Interviewer: This site mixes exposed strand edges, which offer backbone hydrogen bonds, with greasy helical surfaces bordered by charges. How does a small protein satisfy both?

Designer: That is the problem for an 89-residue minibinder against an HTH arsR-type domain-containing protein from unclassified Candidatus Bathyarchaeota. All structures and outcomes here are computed from models of the interface, not measured.

Interviewer: The target sequence is: MMKEPRLRVHVEYGALQADFAGDPEAVSRSFIDFLYKVYPSFKLAHNLVFKPDLVKLSHALEGVIEYSSEGMILLPETLTSEEAILLSLLGVYVGNQLRFFEEAALSVNDVASTSGKAPKTILNQLKGMIDDGLVERAERGKYRIKSRGIKAAEKILHELTTR

The starting binder is: QSFYLEYGPYKIKTDNFEMIIKPNKNKTPEGELIASFYVVDKEGKETLKFKEKVLLTPGSTPEELADILQTLEIYLVKASREVKKAAKQ

The predicted pose of the binder on its target:
């Protein structure tokens, strides 16, 4: 009764079956590597079709974004306004992909609620971020992270682990 | 053929990870991949959270395969979050 909870994945394909159990990150990596080995077209598809790596992004957001029934909360207290905006918009993007949210976009007020930054500060920062191609305007006064913004957010997440 | 003989059964076990690859006795239909995702609690009780059956055909497009991968990734992430919640309780 002293064991940690574990992820287990069972796979059947052709002449093989596989079981992976343990730490969620190790199991997830091993399962994906198994798929690439037994059906190499998955690896080709991954390389040819751009889709952000949800397993990697979700892991990187641990301790940074908390998802709840009330929405999401940005946990670090010492972010710049640009960092807070990018991570809030990355958070809603990932949450939408996981089907927690119907949209991958936030209003200024939603970003303020998520990040704890003042709405005026967020609005002032967004102009330059749009000009830099990190963020785009969506419908009804909402904003959405762009691919360049996702890469910038990933860099921020990496830097947070080394601070 | 020699691939199966060299691998079977193949086992890795560490303190935080186990992997077993062995012959499939269930005779899954040709081209079918079946993946089942479980949360295992502190007492060792397994609860099935997601089960996905996909058909992998030579005619599958890269976009279709990428969509399948993303669905499996969503299940990995959702099940992983439940494991981590259980660890905090």
């Amino acid at each position: 009764m002293m064991k940690e909870p574990r992820l287990r994945v069972h796979v059947e394909y052709g002449a093989l079956q596989a079981d992976f159990a343990g730490d969620p990150e190790a199991v997830s990596r091993s399962f994906i590597d198994f798929l690439y080995k037994v059906y190499p077209s998955f690896k080709l598809a991954h390389n040819l079709v751009f889709k952000p790596d949800l397993v990697k992004l979700s892991h990187a957001l641990e301790g940074v974004i908390e998802y709840s029934s009330e929405g999401m909360i940005l946990l670090p207290e010492t972010l710049t306004s640009e960092e807070a905006i990018l991570l809030s918009l990355l958070g809603v993007y990932v949450g939408n992909q996981l089907r927690f949210f119907e949209e991958a976009a936030l209003s200024v007020n939603d970003v303020a609620s998520t990040s704890g930054k003042a709405p005026k500060t967020i609005l002032n920062q967004l102009k330059g971020m749009i000009d830099d191609g990190l963020v785009e305007r969506a419908e009804r006064g909402k904003y959405r992270i762009k691919s360049r913004g996702i890469k910038a957010a990933e860099k921020i997440l990496h830097e947070l682990t080394t601070r | 053929q020699s691939f199966y003989l060299e691998y079977g059964p193949y086992k890795i076990k560490t303190d935080n990870f186990e992997m077993i690859i062995k012959p499939n006795k269930n005779k899954t239909p040709e081209g079918e991949l079946i993946a089942s995702f479980y949360v295992v609690d502190k007492e060792g009780k397994e609860t099935l959270k997601f089960k996905e059956k996909v058909l992998l055909t030579p005619g599958s497009t890269p976009e279709e395969l990428a969509d399948i991968l993303q669905t499996l990734e969503i299940y990995l992430v959702k099940a992983s979050r439940e494991v981590k919640k259980a660890a905090k309780q």

How do they meet?

Designer: Binder strands pair with the target's strands around R6 to E12 and Q17 to A21, while a binder helix lies across the target's F31, F42, V55 and L98. Each variant is compared with the incumbent, the best design so far.

Interviewer: Is the binder swap A79F harmful or helpful?

Designer: Neither, the prediction suggests. Helix residue A79 only grazes the target's L7, and phenylalanine does no more, so the extra bulk seems to find little use. Alanine stays.

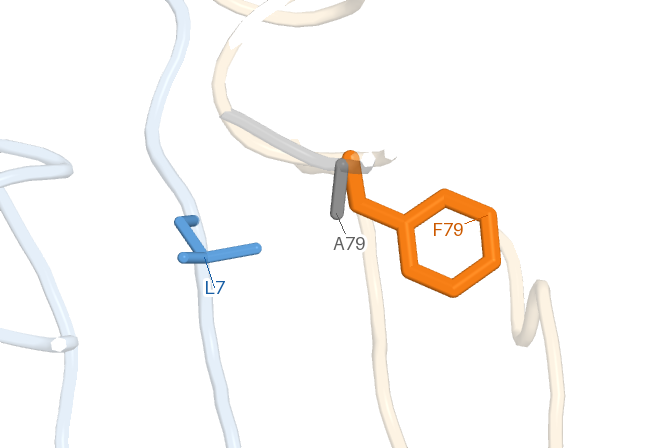
A79F beside the target's L7, with the old side chain gray, the new one orange and target residues blue. In every panel, a dashed line is a polar contact in that particular model; some don't hold up in repeat predictions, and the text doesn't count them.

Interviewer: Is predicted binding stronger or weaker with I21A?

Designer: About equal. This strand residue gives up its contact with the target's F34, and alanine merely brushes L16, Q17 and A18. The binder's Y4 now meets the target's F34, K37 and V38, which may compensate. The incumbent stands.

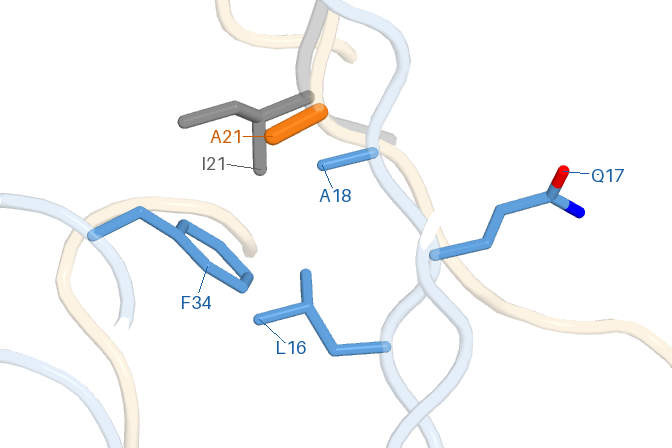
I21A with the target's L16, Q17, A18 and F34.

Interviewer: What consequence does V40D have?

Designer: None for modelled binding. Aspartate keeps the strand's backbone hydrogen bond to the target's R6, loses valine's packing there, and forms no salt bridge despite the opposite charge. The swap is dropped.

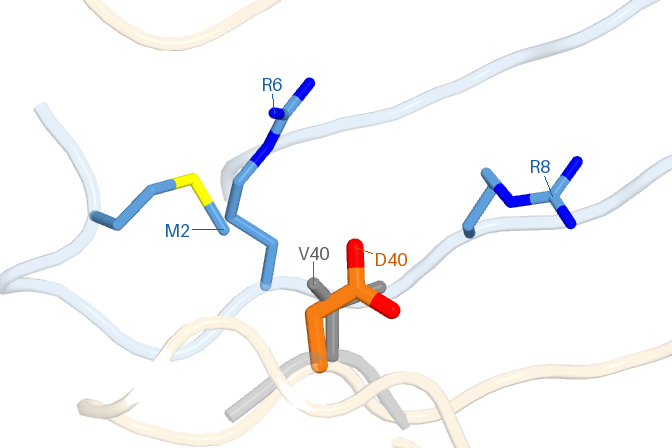
V40D with the target's M2, R6 and R8.

Interviewer: Does I34R+V39E enhance binding?

Designer: No, computed binding is unaltered. On the same strand, arginine keeps the backbone bond to the target's E12 and adds a salt bridge, while position 39 hardly reaches the target's R6 either way. An exposed ion pair may barely repay the water it displaces. Neither swap is kept.

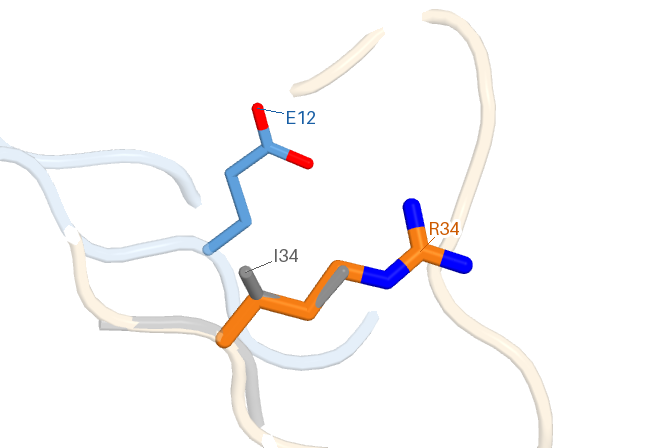
I34R with the target's E12.

Interviewer: What does E43Q+I68F do to the strength of the complex?

Designer: Nothing notable is predicted. Loop residue 43 loses a marginal contact with the target's M1. In the helix, phenylalanine rests against the target's F42 as isoleucine does, finding no new partner. The incumbent remains.

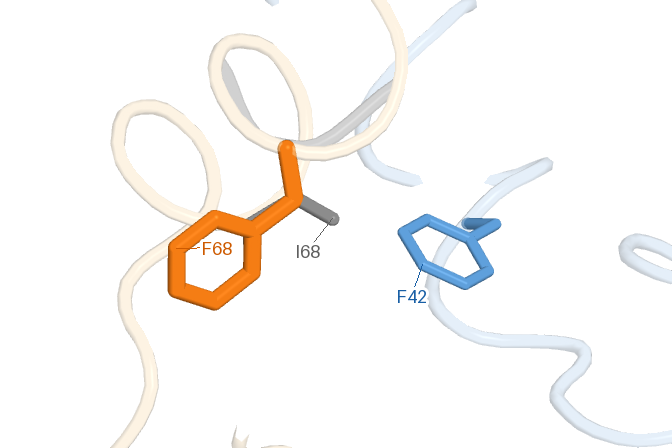
I68F with the target's F42.

Interviewer: What is the expected outcome of E30P+K78Q?

Designer: Probably improved binding, and this becomes the incumbent. Loop position 30 has no lasting target contact before or after. In the helix, glutamine retains lysine's hydrogen bond to the backbone of the target's L98 but loses its packing against L98 and F100. The contacts don't explain the gain. Proline might stiffen the loop, or shedding a positive charge near the target's R99 might help, but neither swap can be credited alone.

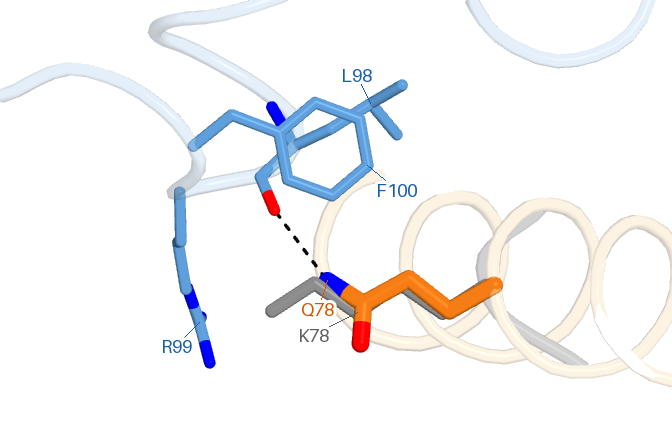
K78Q with the target's L98, R99 and F100.

Interviewer: Does S60Q help or harm?

Designer: Apparently neither, in the model. Serine in this loop makes no consistent target contact, and the longer glutamine only skims the target's Y39. Serine stays.

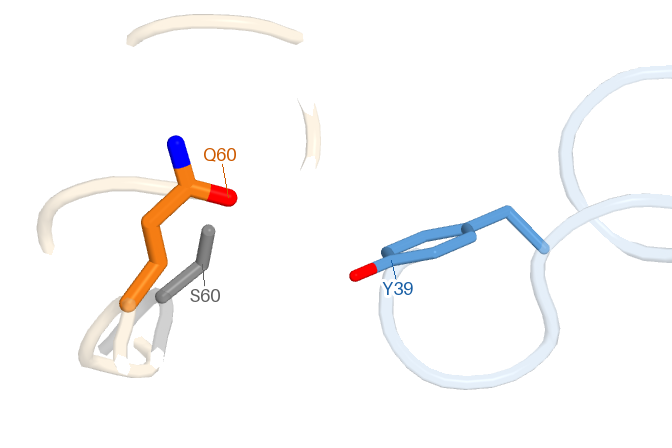
S60Q with the target's Y39.

Interviewer: Stronger or weaker for N24H+T57S?

Designer: Predicted to be about equal. Both sit in loops. Histidine loses asparagine's hydrogen bond to the backbone of the target's G14, keeps the contacts with A15, L16 and Q17, and adds E12. Position 57 bonds to the target's Y39 through its backbone, which serine does too. The pair is set aside.

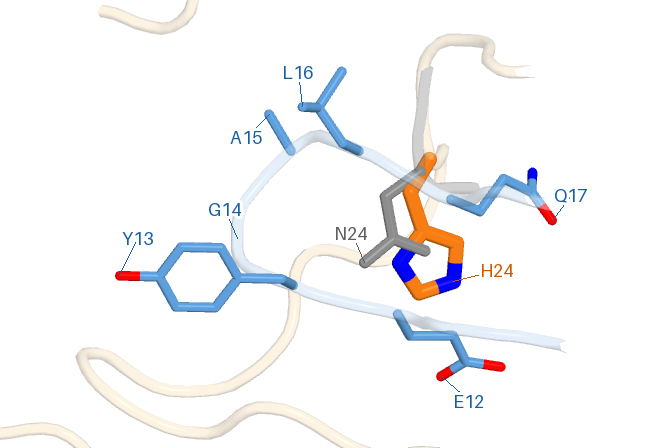
N24H with the target's E12 through Q17.

Interviewer: What follows from Y4R+V40I?

Designer: No change in expected binding. Arginine abandons the loop tyrosine's contacts with the target's F34, K37 and V38, though the binder's F3 picks up F34. Isoleucine keeps valine's contacts with the target's R6 and also reaches R8. Taken with V40D, this suggests that position 40 contributes mainly its backbone. Neither swap carries forward.

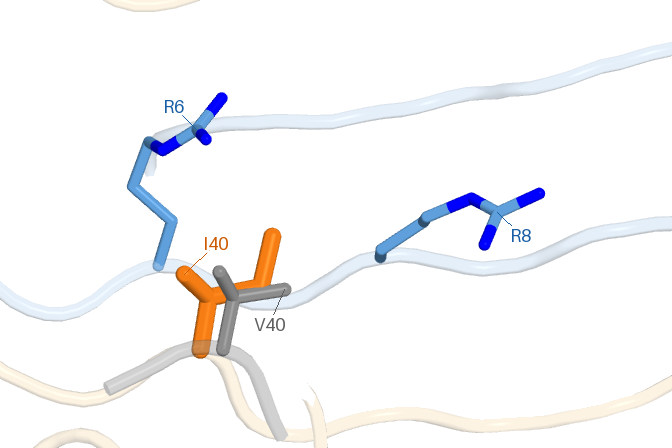
V40I with the target's R6 and R8.

Interviewer: Does L33N+L76Q enhance binding?

Designer: No, it is predicted to reduce binding. On the strand, asparagine loses leucine's contact with the target's V11, keeps Y13 and hydrogen-bonds to the G14 backbone. In the helix, glutamine still meets the target's S28 and F31 but loses I32 and V55. Amides are costly to bury among greasy side chains, a plausible cause, though the blame can't be divided. Both leucines stay.

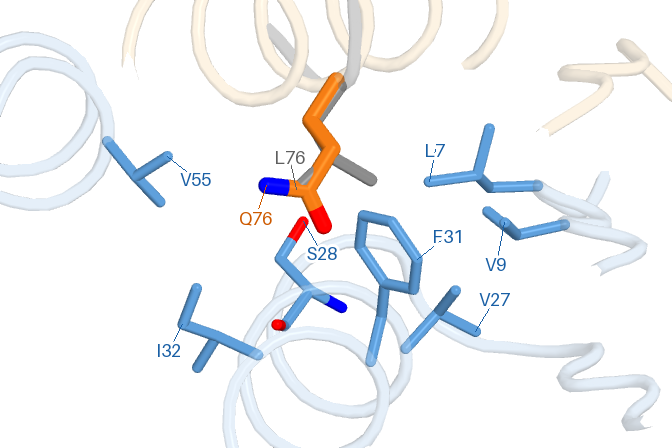
L76Q with the target's L7, V9, V27, S28, F31, I32 and V55.

Interviewer: How does F17Y+R81I affect the complex's strength?

Designer: Not notably, by prediction. The strand tyrosine keeps phenylalanine's contacts with the target's A26, V27 and S30, gaining a hydrogen bond to S30 but losing F20. In the helix, isoleucine touches the target's F100, just as arginine does. The incumbent holds.

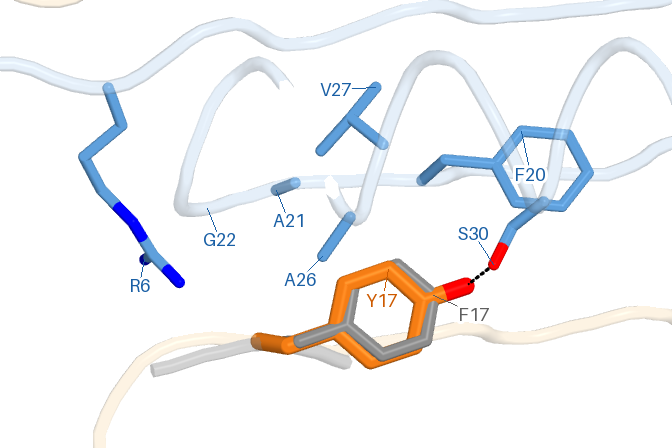
F17Y with the target's R6, F20, A21, G22, A26, V27 and S30.

Interviewer: What should we expect from E32P?

Designer: Probably unchanged binding. This strand glutamate lies at the fringe of the target's E12, Y13 and G14, and proline stays just as peripheral to the first two, so little seems at stake. Glutamate remains.

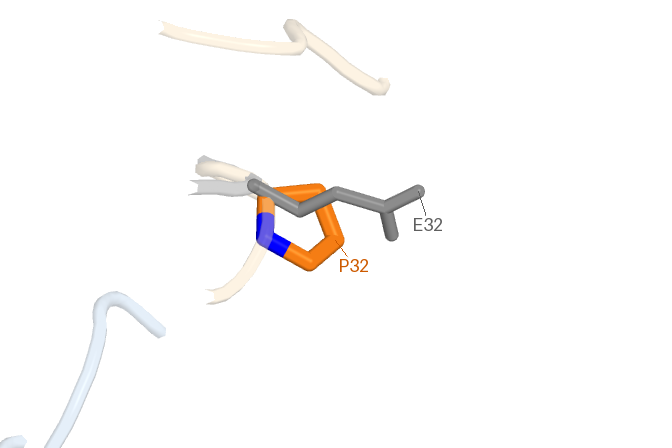
E32P, with no target residue close enough to be drawn.

Interviewer: Is F17R harmful or helpful?

Designer: Apparently neither, as computed. Arginine loses all of phenylalanine's contacts with the target's F20, A26, V27 and S30, and the binder's N16 and E18 lose their backbone bonds to the target's D23 and A21. Meanwhile, the binder's Y7 and Y10 reach the target's L16. That rearrangement may offset the losses, so this needn't mean arginine suits the patch. Phenylalanine stays.

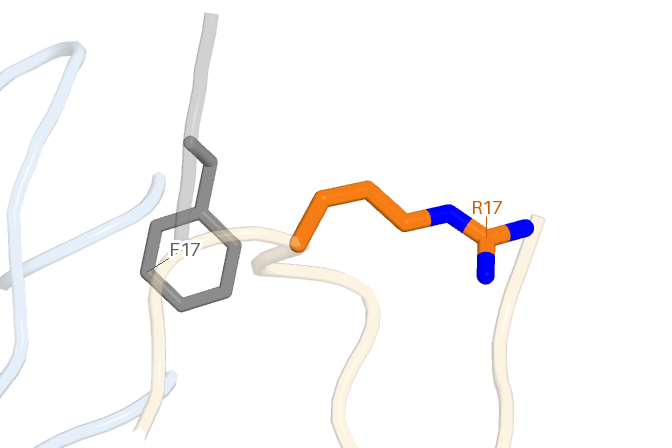
F17R, with the old binder laid onto the new pose and no target residue close enough to be drawn.

Interviewer: Which word fits E18W, stronger or weaker?

Designer: Neither; modelled binding is about equal. Tryptophan gives up the salt bridge to the target's R6 but preserves the strand's backbone bond to A21. That bridge also vanishes in several other variants that come out level, so it looks dispensable. The swap isn't kept.

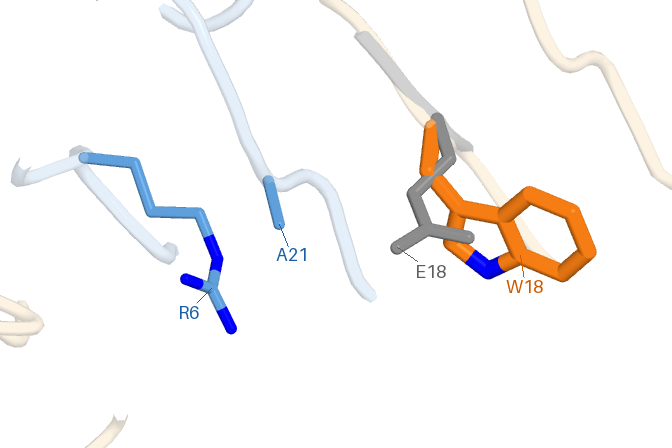
E18W with the target's R6 and A21.

Interviewer: What consequence does R81M have?

Designer: Predicted binding becomes stronger, making this the incumbent. Where the incumbent's arginine rests only against the target's F100, methionine reaches Y67, L98 and F100. The binder's Q78 also meets F100, although its L76 and S80 lose the target's V55 and P24. A flexible, uncharged chain seems to fit this hydrophobic cluster. Greasiness alone may not suffice, since the shorter, branched isoleucine, tried alongside F17Y, reaches only F100.

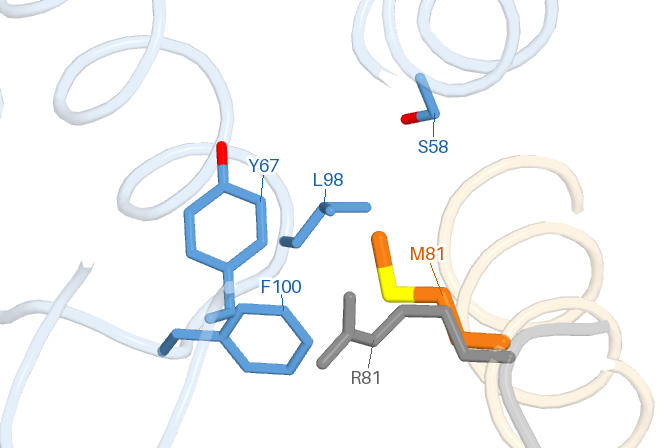
R81M with the target's S58, Y67, L98 and F100.

Interviewer: Which design is best overall?

Designer: The one carrying E30P+K78Q+R81M, which is predicted to bind better than the start, with a confidently modelled interface. Its sequence is: QSFYLEYGPYKIKTDNFEMIIKPNKNKTPPGELIASFYVVDKEGKETLKFKEKVLLTPGSTPEELADILQTLEIYLVQASMEVKKAAKQ

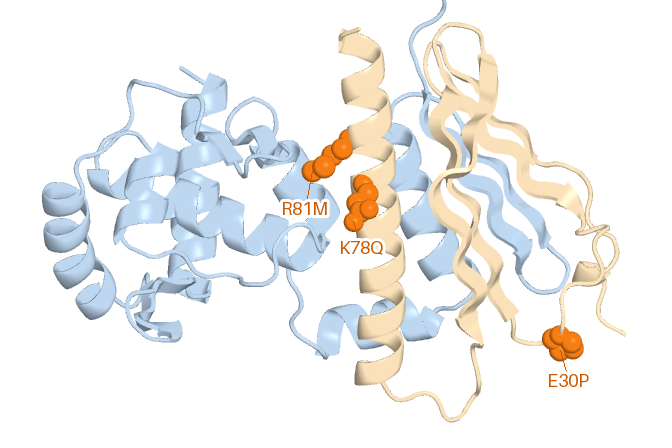
The final complex, with the target pale blue, the binder pale orange and side chains that differ from the start as orange spheres.

Interviewer: So what does this target want from a binder?

Designer: The predictions favor backbone pairing along both strand edges, through binder positions 18, 20 and 22 on one side and 34, 36, 38 and 40 on the other. The side chains tried at 18, 34 and 40 make little difference.

They also favor hydrophobic coverage: leucines at binder positions 33 and 76, facing the target's V11 and Y13 and its F31 and I32, and methionine at 81 against the target's Y67, L98 and F100. Proline at 30 and glutamine at 78 are supported only as a pair. The binder's L65, L69, L72 and V77 line the modelled interface too, as do salt bridges from its E46, D67 and K84, but their importance is untested.

The thing to avoid is making both leucines, 33 and 76, polar. Extra bulk that reaches no new partner, or another exposed charge pair, brings no predicted benefit in these variants.